# Editing a nanobody against a Sphingomonas DUF1311 protein

The target is a DUF1311 domain-containing protein from Sphingomonas, and the sequence used here may be just one domain of it.

Target sequence: MMRQKLALIFCGSMLLHSPTLAQAVPEGMQKEASGASDICGVVGQNALAIREKLRADPTIDEEPSGSSRFETYFSKVETIQWTVTTKADAAYPAVTCVHLFESGGGTDMNRQMRCDASQNACDSLFLEFQAHDEQIKRQLRGG

The site combines strand residues (including E63, F70, T72, F74, Q81, V98 and L100), a loop from P64 to S67, and a helical surface from F129 to L140. The binder is a 113-residue nanobody, numbered sequentially along its chain rather than by an antibody scheme.

Starting design: QVQLQESGGGLVQPGGSLRLSCAASGTIFGSLLVGWYRQAPGKERELVASIIMRVATIYAESVEGRFTISRDNVKNTLYLQMNSLKPEDTAMYYCRDNFTESWGQGTQVTVSS

This is the structural model for those sequences.
Amino acid sequence: MMRQKLALIFCGSMLLHSPTLAQAVPEGMQKEASGASDICGVVGQNALAIREKLRADPTIDEEPSGSSRFETYFSKVETIQWTVTTKADAAYPAVTCVHLFESGGGTDMNRQMRCDASQNACDSLFLEFQAHDEQIKRQLRGG
Amino acid sequence: QVQLQESGGGLVQPGGSLRLSCAASGTIFGSLLVGWYRQAPGKERELVASIIMRVATIYAESVEGRFTISRDNVKNTLYLQMNSLKPEDTAMYYCRDNFTESWGQGTQVTVSS
């Protein structure tokens, strides 16, 4: 009982790779481990460079943060706050900003972050500030 | 850690006024959100008023036009001016910022005829 075997010729086609799964970056976070970052209009090569620019800008004031983990800075001309980690924070060095602005008949908010620490420390810092932002968004919507 | 101390509560007639104060010990309010909350007996704690980023103010609908929140960064103090007080405003009042996880003892406001 002889069965003829069909020879399947596999033509090795390079299938286009599926796009690399984009890392899920939570809304409002911008993480760049290299190259310059723009953090609410303050541009620098890394978090410490941005901190130096914040301290040198006459339109920006430092205010006490109430925490050893952070320095805080406020714009005199726009509704922007920058928060910079100190060496007391696991996500050192990092800078994040939040901008409140009018949009569509209401108040909107945008957060940007540059974090030059380990991925785990940076993720933890982001989640902490995301929780603060959710509280603020609830209040802005009539909470 | 920052400790918050509420004061200025008391007994007042309907239509009266009070000003509540919240002083921080240690370093100043440097947070994104500072606010006043209240809790009446048997009710959940509710937002009364808040200041977001030194400039944006939010009020509960029940107090809008009657209460004014303000902040003095030099004195490190948050205020709540309460005018046209009603019996429904009777509660324990608390201040809080978004970096502080604990509540203070609060200050009692009682509005009764």

All structures here are computed, so every binding effect is a prediction rather than a measurement. Each variant edits the binder and is compared with the current lead, initially the starting design.

## CDR1 and its neighbors

With G30->E + L33->V, predicted binding is weaker. In the current lead, G30 grazes target P64, T72 and Q81, while L33 rests against Q135 and Q139 on the target helix. The variant has no reliable modeled pose, so added charge and a shortened hydrophobic side chain both remain suspects.

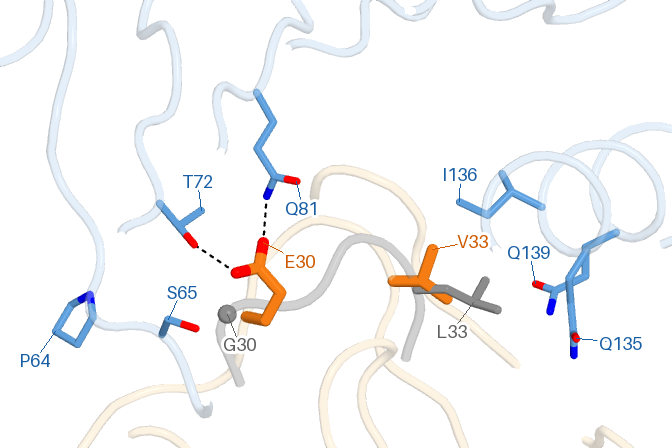
G30->E + L33->V near target P64, Q81 and Q139, with old side chains gray, new ones orange and target residues blue. The close-ups each come from a single predicted structure, whose polar contacts are dashed; the text counts only contacts that most of the models share.

G30->L + S31->Q is expected to reduce affinity. Both small residues previously made only light contact. Now leucine reaches target E63, S65 and F74, and glutamine hydrogen-bonds to the target's S65 backbone. These gains don't explain the loss, though giving up glycine's flexibility may contribute.

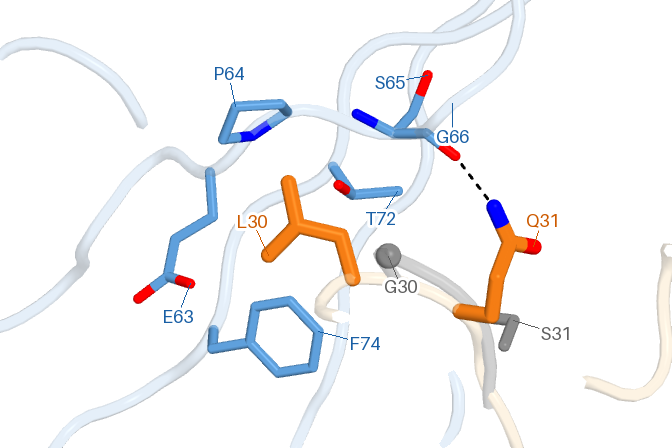
G30->L + S31->Q beside target E63, S65 and F74.

S31->K + S50->V makes the nanobody far less likely to bind, by the model. S31 had skimmed target S65 and Q81, and CDR2's S50 had hydrogen-bonded to target Q139. Valine lacks the hydroxyl for that bond, but without a trustworthy pose, the lysine cannot be cleared either.

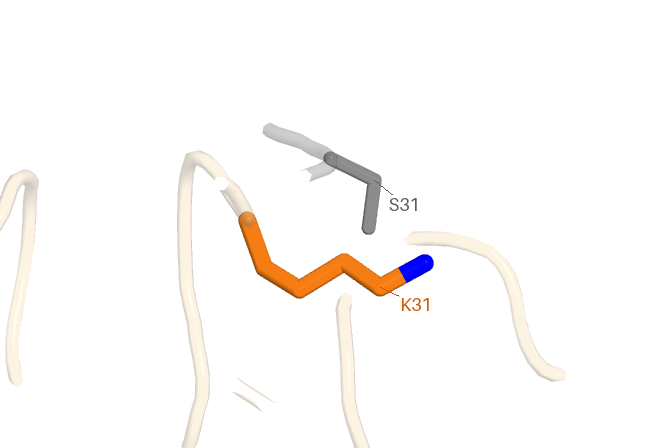
S31->K, with no target residue near enough to draw.

## The target helix around I136 and Q139

L32->A + I58->F leaves predicted binding about the same. Alanine keeps little of leucine's contact with target Q81 and I136. In CDR2, phenylalanine retains isoleucine's partners, target Q139 and L140, and adds target M2 and Q4. Gains and losses may cancel, and the current lead stays.

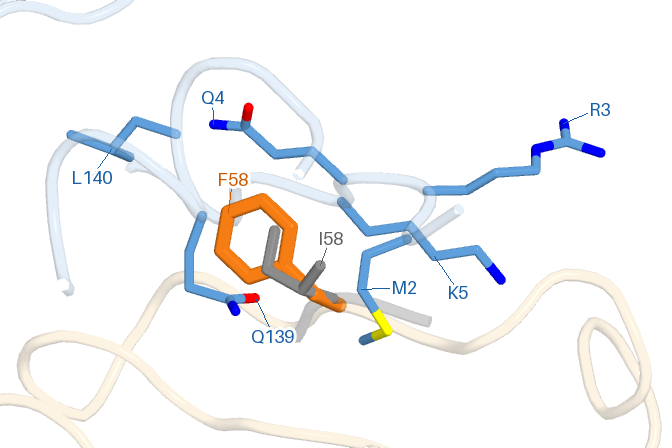
I58->F among target M2, Q4, Q139 and L140.

Predicted binding is weaker for S50->D + I58->V. Aspartate loses serine's hydrogen bond to target Q139, and the shorter valine leaves target L140 and only brushes Q139. Framework L47 also loses Q139, suggesting a general loosening around this glutamine.

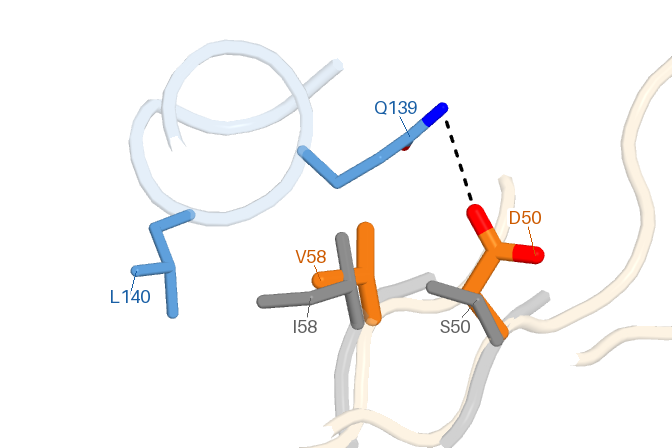
S50->D + I58->V beside target Q139 and L140.

By the model, G30->Q + L32->H is less likely to bind. Glutamine meets target E63 in place of glycine's light contacts. Histidine keeps leucine's contact with target I136 but loses Q81, so position 32 no longer bridges helix and strand. Either edit could be responsible.

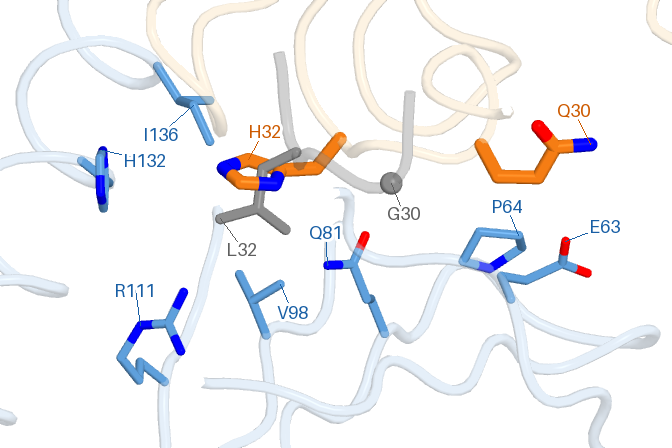
G30->Q + L32->H near target E63, Q81 and I136.

L33->D + I52->V is expected to lower affinity. Position 33 trades target Q135 and Q139 for I136, placing a charge against a hydrocarbon side chain. Valine keeps isoleucine's contact with target I136 but misses L140, and binder S50 loses its bond to Q139. Poorer hydrophobic coverage of the helix is a plausible cause.

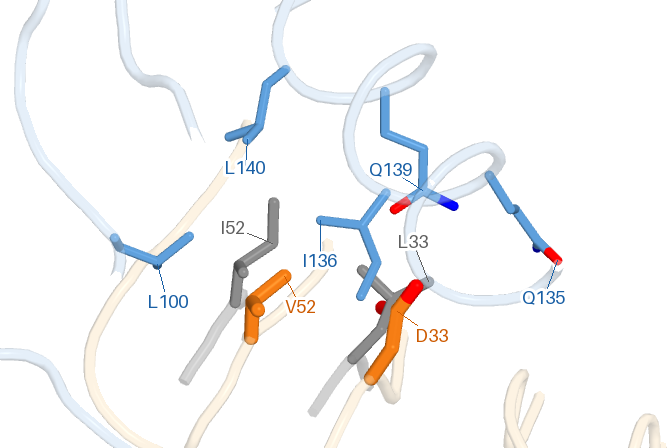
L33->D + I52->V against target Q135, I136, Q139 and L140.

## The strand surface and the loops facing it

M53->L + N98->D has little effect on predicted binding. CDR2's M53 lies across target T79, I80, Q81, V98 and L100, and the similarly hydrophobic leucine covers nearly the same patch, exchanging I80 for F74. In CDR3, where asparagine only grazed target H132 and Q135, aspartate contacts H132 and hydrogen-bonds to it through the binder backbone. Neither edit is kept.

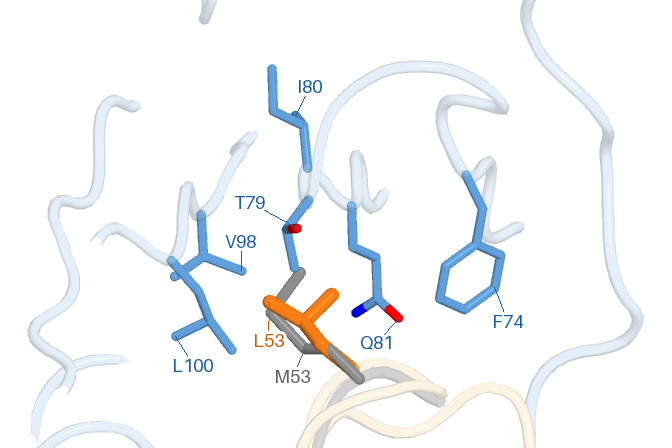
M53->L among target F74, T79, Q81, V98 and L100.

For F29->K + I52->P, predicted binding is much weaker. F29 had only skimmed target P64, whereas I52 had nestled against target I136 and L140. Proline may distort CDR2 and sacrifice that packing, but the pose is too uncertain to tell.

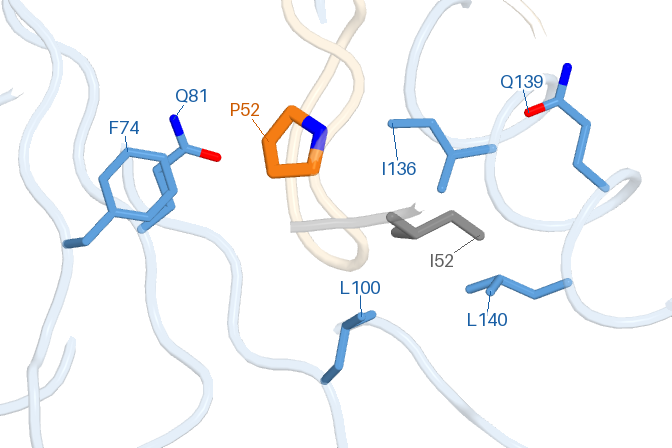
I52->P near target L100, I136 and L140.

L32->P + A56->V is expected to enhance affinity. Proline retains leucine's contacts with target Q81 and I136, and its ring may steady CDR1, where T27 now meets target S65. In CDR2, valine lightly touches target L100 and L140, where alanine had no consistent partner. The credit cannot be divided, and both edits enter the current lead.

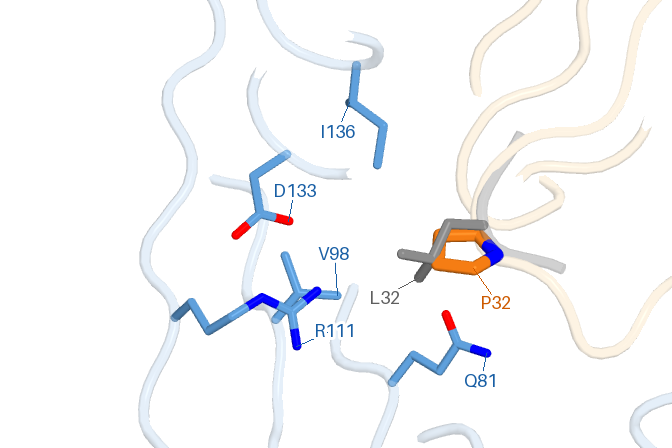
L32->P near target Q81, V98 and I136.

S31->N + M53->N leaves the binder far less likely to bind, by the model. No dependable pose emerges. S31 had only brushed target Q81, so the likelier problem is replacing methionine with a short polar amide over target V98 and L100, which also fits the earlier tolerance of leucine.

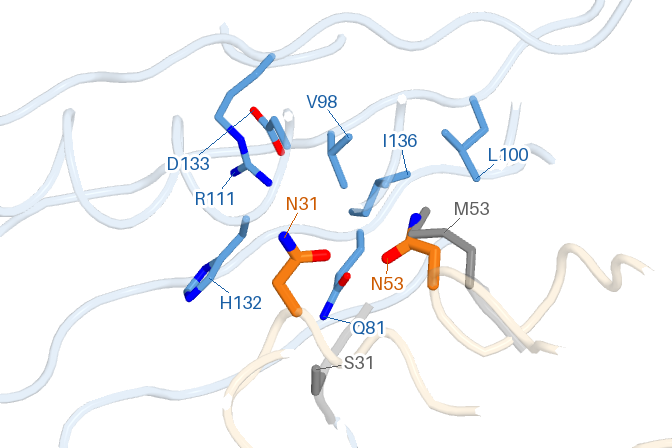
S31->N + M53->N near target Q81, V98 and L100.

## CDR3, the H132 surface and the adjoining loops

Predicted binding is essentially unchanged with F29->N + N98->Y. Position 29 stays peripheral. In the current lead, binder N98 contacts target H132 and hydrogen-bonds to Q135. Tyrosine instead bonds to target R111, D133 and the F129 backbone while touching F129, H132 and I136. However, binder P32 loses I136 and F99 loses H132, perhaps offsetting the gains. The pair is dropped.

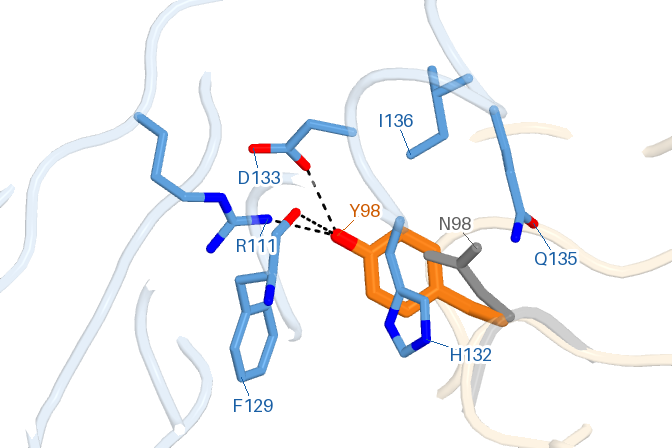
N98->Y among target R111, F129, H132 and D133.

N98->D + F99->P is expected to reduce affinity. Position 98 leaves target H132 but hydrogen-bonds to Q135 and Q139. Phenylalanine had fitted against the target rings of F70, F129 and H132, while proline reaches only H132. Since N98->D appeared earlier in a neutral pair, the lost aromatic packing is the stronger suspect.

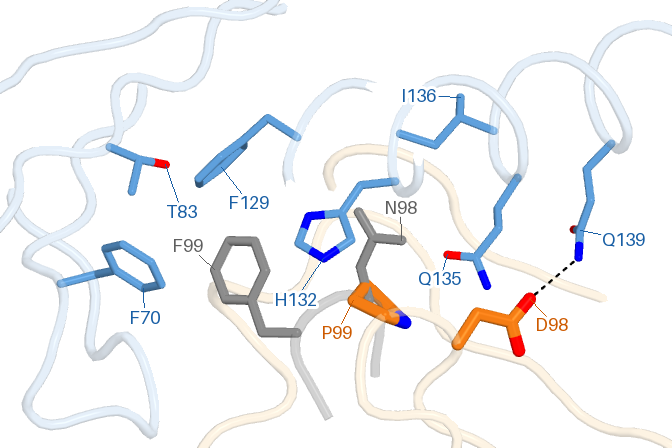
N98->D + F99->P near target F70, F129, H132 and Q135.

G30->N + P32->L is about as likely to bind as the current lead, by the model. Position 30 loses its backbone hydrogen bond to target Q81, and leucine keeps only I136 of proline's two partners. The pose shifts, and binder S31 gains a bond to target E63, which may compensate. Neither edit is carried forward, and proline looks dispensable in this setting.

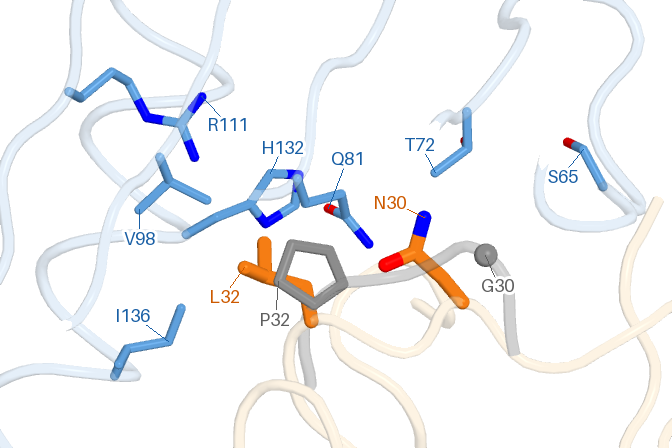
G30->N + P32->L near target T72, Q81 and I136.

R54->Y + V55->G gives weaker predicted binding. Tyrosine keeps arginine's contact with target F74 and adds S75, but replaces the salt bridge to target E63 with a hydrogen bond. Glycine loses valine's contact with target T79. The missing charge pair or a floppier CDR2 could account for the decline.

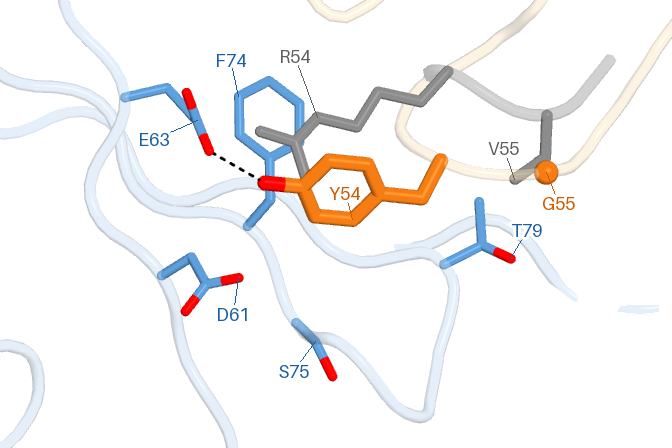
R54->Y + V55->G beside target E63, F74 and T79.

With F29->A + N98->I, predicted binding is stronger. Isoleucine gives up asparagine's hydrogen bond to target Q135 but lies along H132, Q135 and I136, a good match for a hydrophobic side chain. Alanine remains peripheral, as phenylalanine was, yet neighboring G30 gains backbone hydrogen bonds to target P64 and T72, while binder T27 and P32 shed some contacts. Either loop may supply the benefit, and both edits join the current lead.

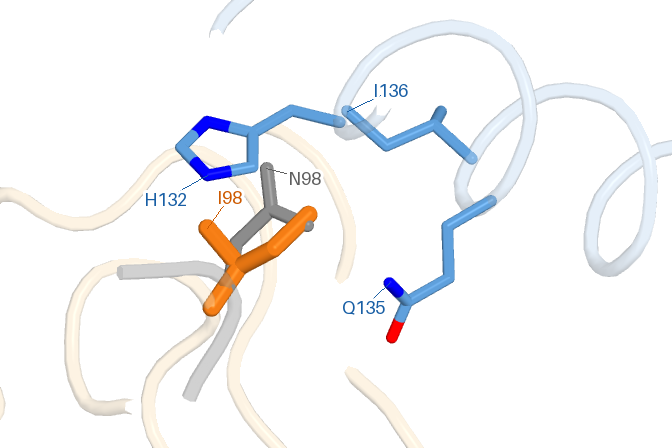
N98->I against target H132, Q135 and I136.

P32->L + F99->P is expected to reduce affinity sharply. Leucine adds target V98 and I136 to proline's Q81 contact, but position 99 loses target F70, T72 and F129, keeping only H132. The pose shifts, breaking G30's bonds to target P64 and T72 and framework Y37's bond to Q139. The drop again points toward F99->P, although it was never tested alone.

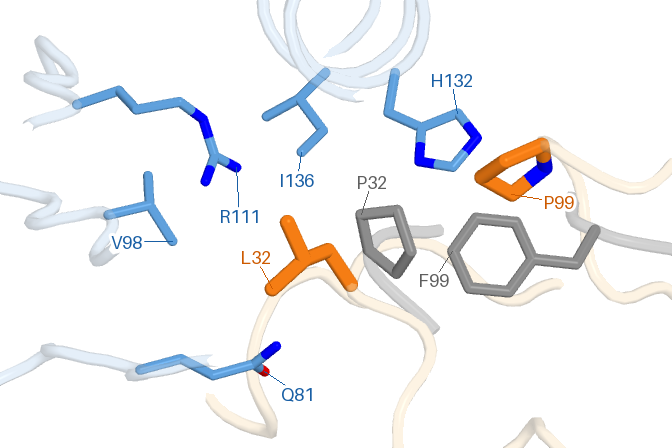
P32->L + F99->P near target Q81, H132 and I136, with the old binder overlaid on the new pose.

## What this target wants from a binder

The best design overall carries F29->A + L32->P + A56->V + N98->I. Its predicted binding is much stronger than the starting design's, and its modeled interface is moderately confident.

Final design: QVQLQESGGGLVQPGGSLRLSCAASGTIAGSPLVGWYRQAPGKERELVASIIMRVVTIYAESVEGRFTISRDNVKNTLYLQMNSLKPEDTAMYYCRDIFTESWGQGTQVTVSS

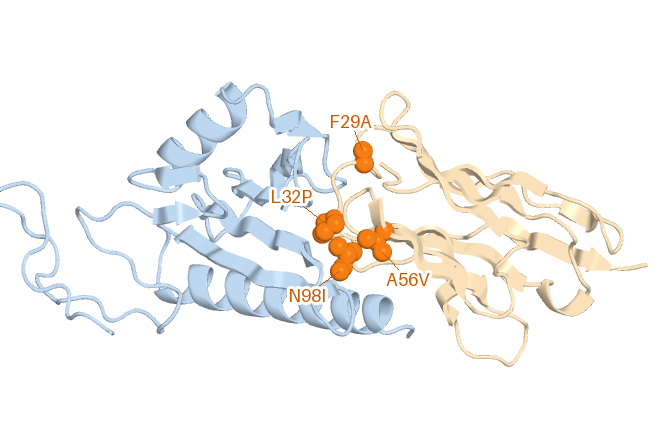
The whole final complex, target pale blue and binder pale orange, with side chains that differ from the start as orange spheres.

The predictions favor hydrophobic coverage of both strands and helix: methionine or leucine at binder position 53 over target V98 and L100, aromatic F99 against target F70, F129 and H132, and aliphatic L33, I52 and I98 around target I136. Polar partners appear to matter at specific points, with binder S50 and Y37 hydrogen-bonding to target Q139 and positively charged R54 pairing with target E63. In CDR1, the favored design has small A29 and G30, whose stretch of backbone lies close to target P64, and P32 against target Q81.

The predictions argue against proline at binder positions 52 and 99, a short polar residue at 53, shortening or charging 33, replacing S50, and long side chains at 30 or 31. Because edits came in pairs, each warning is an inference, and extra contacts alone do not guarantee stronger predicted binding.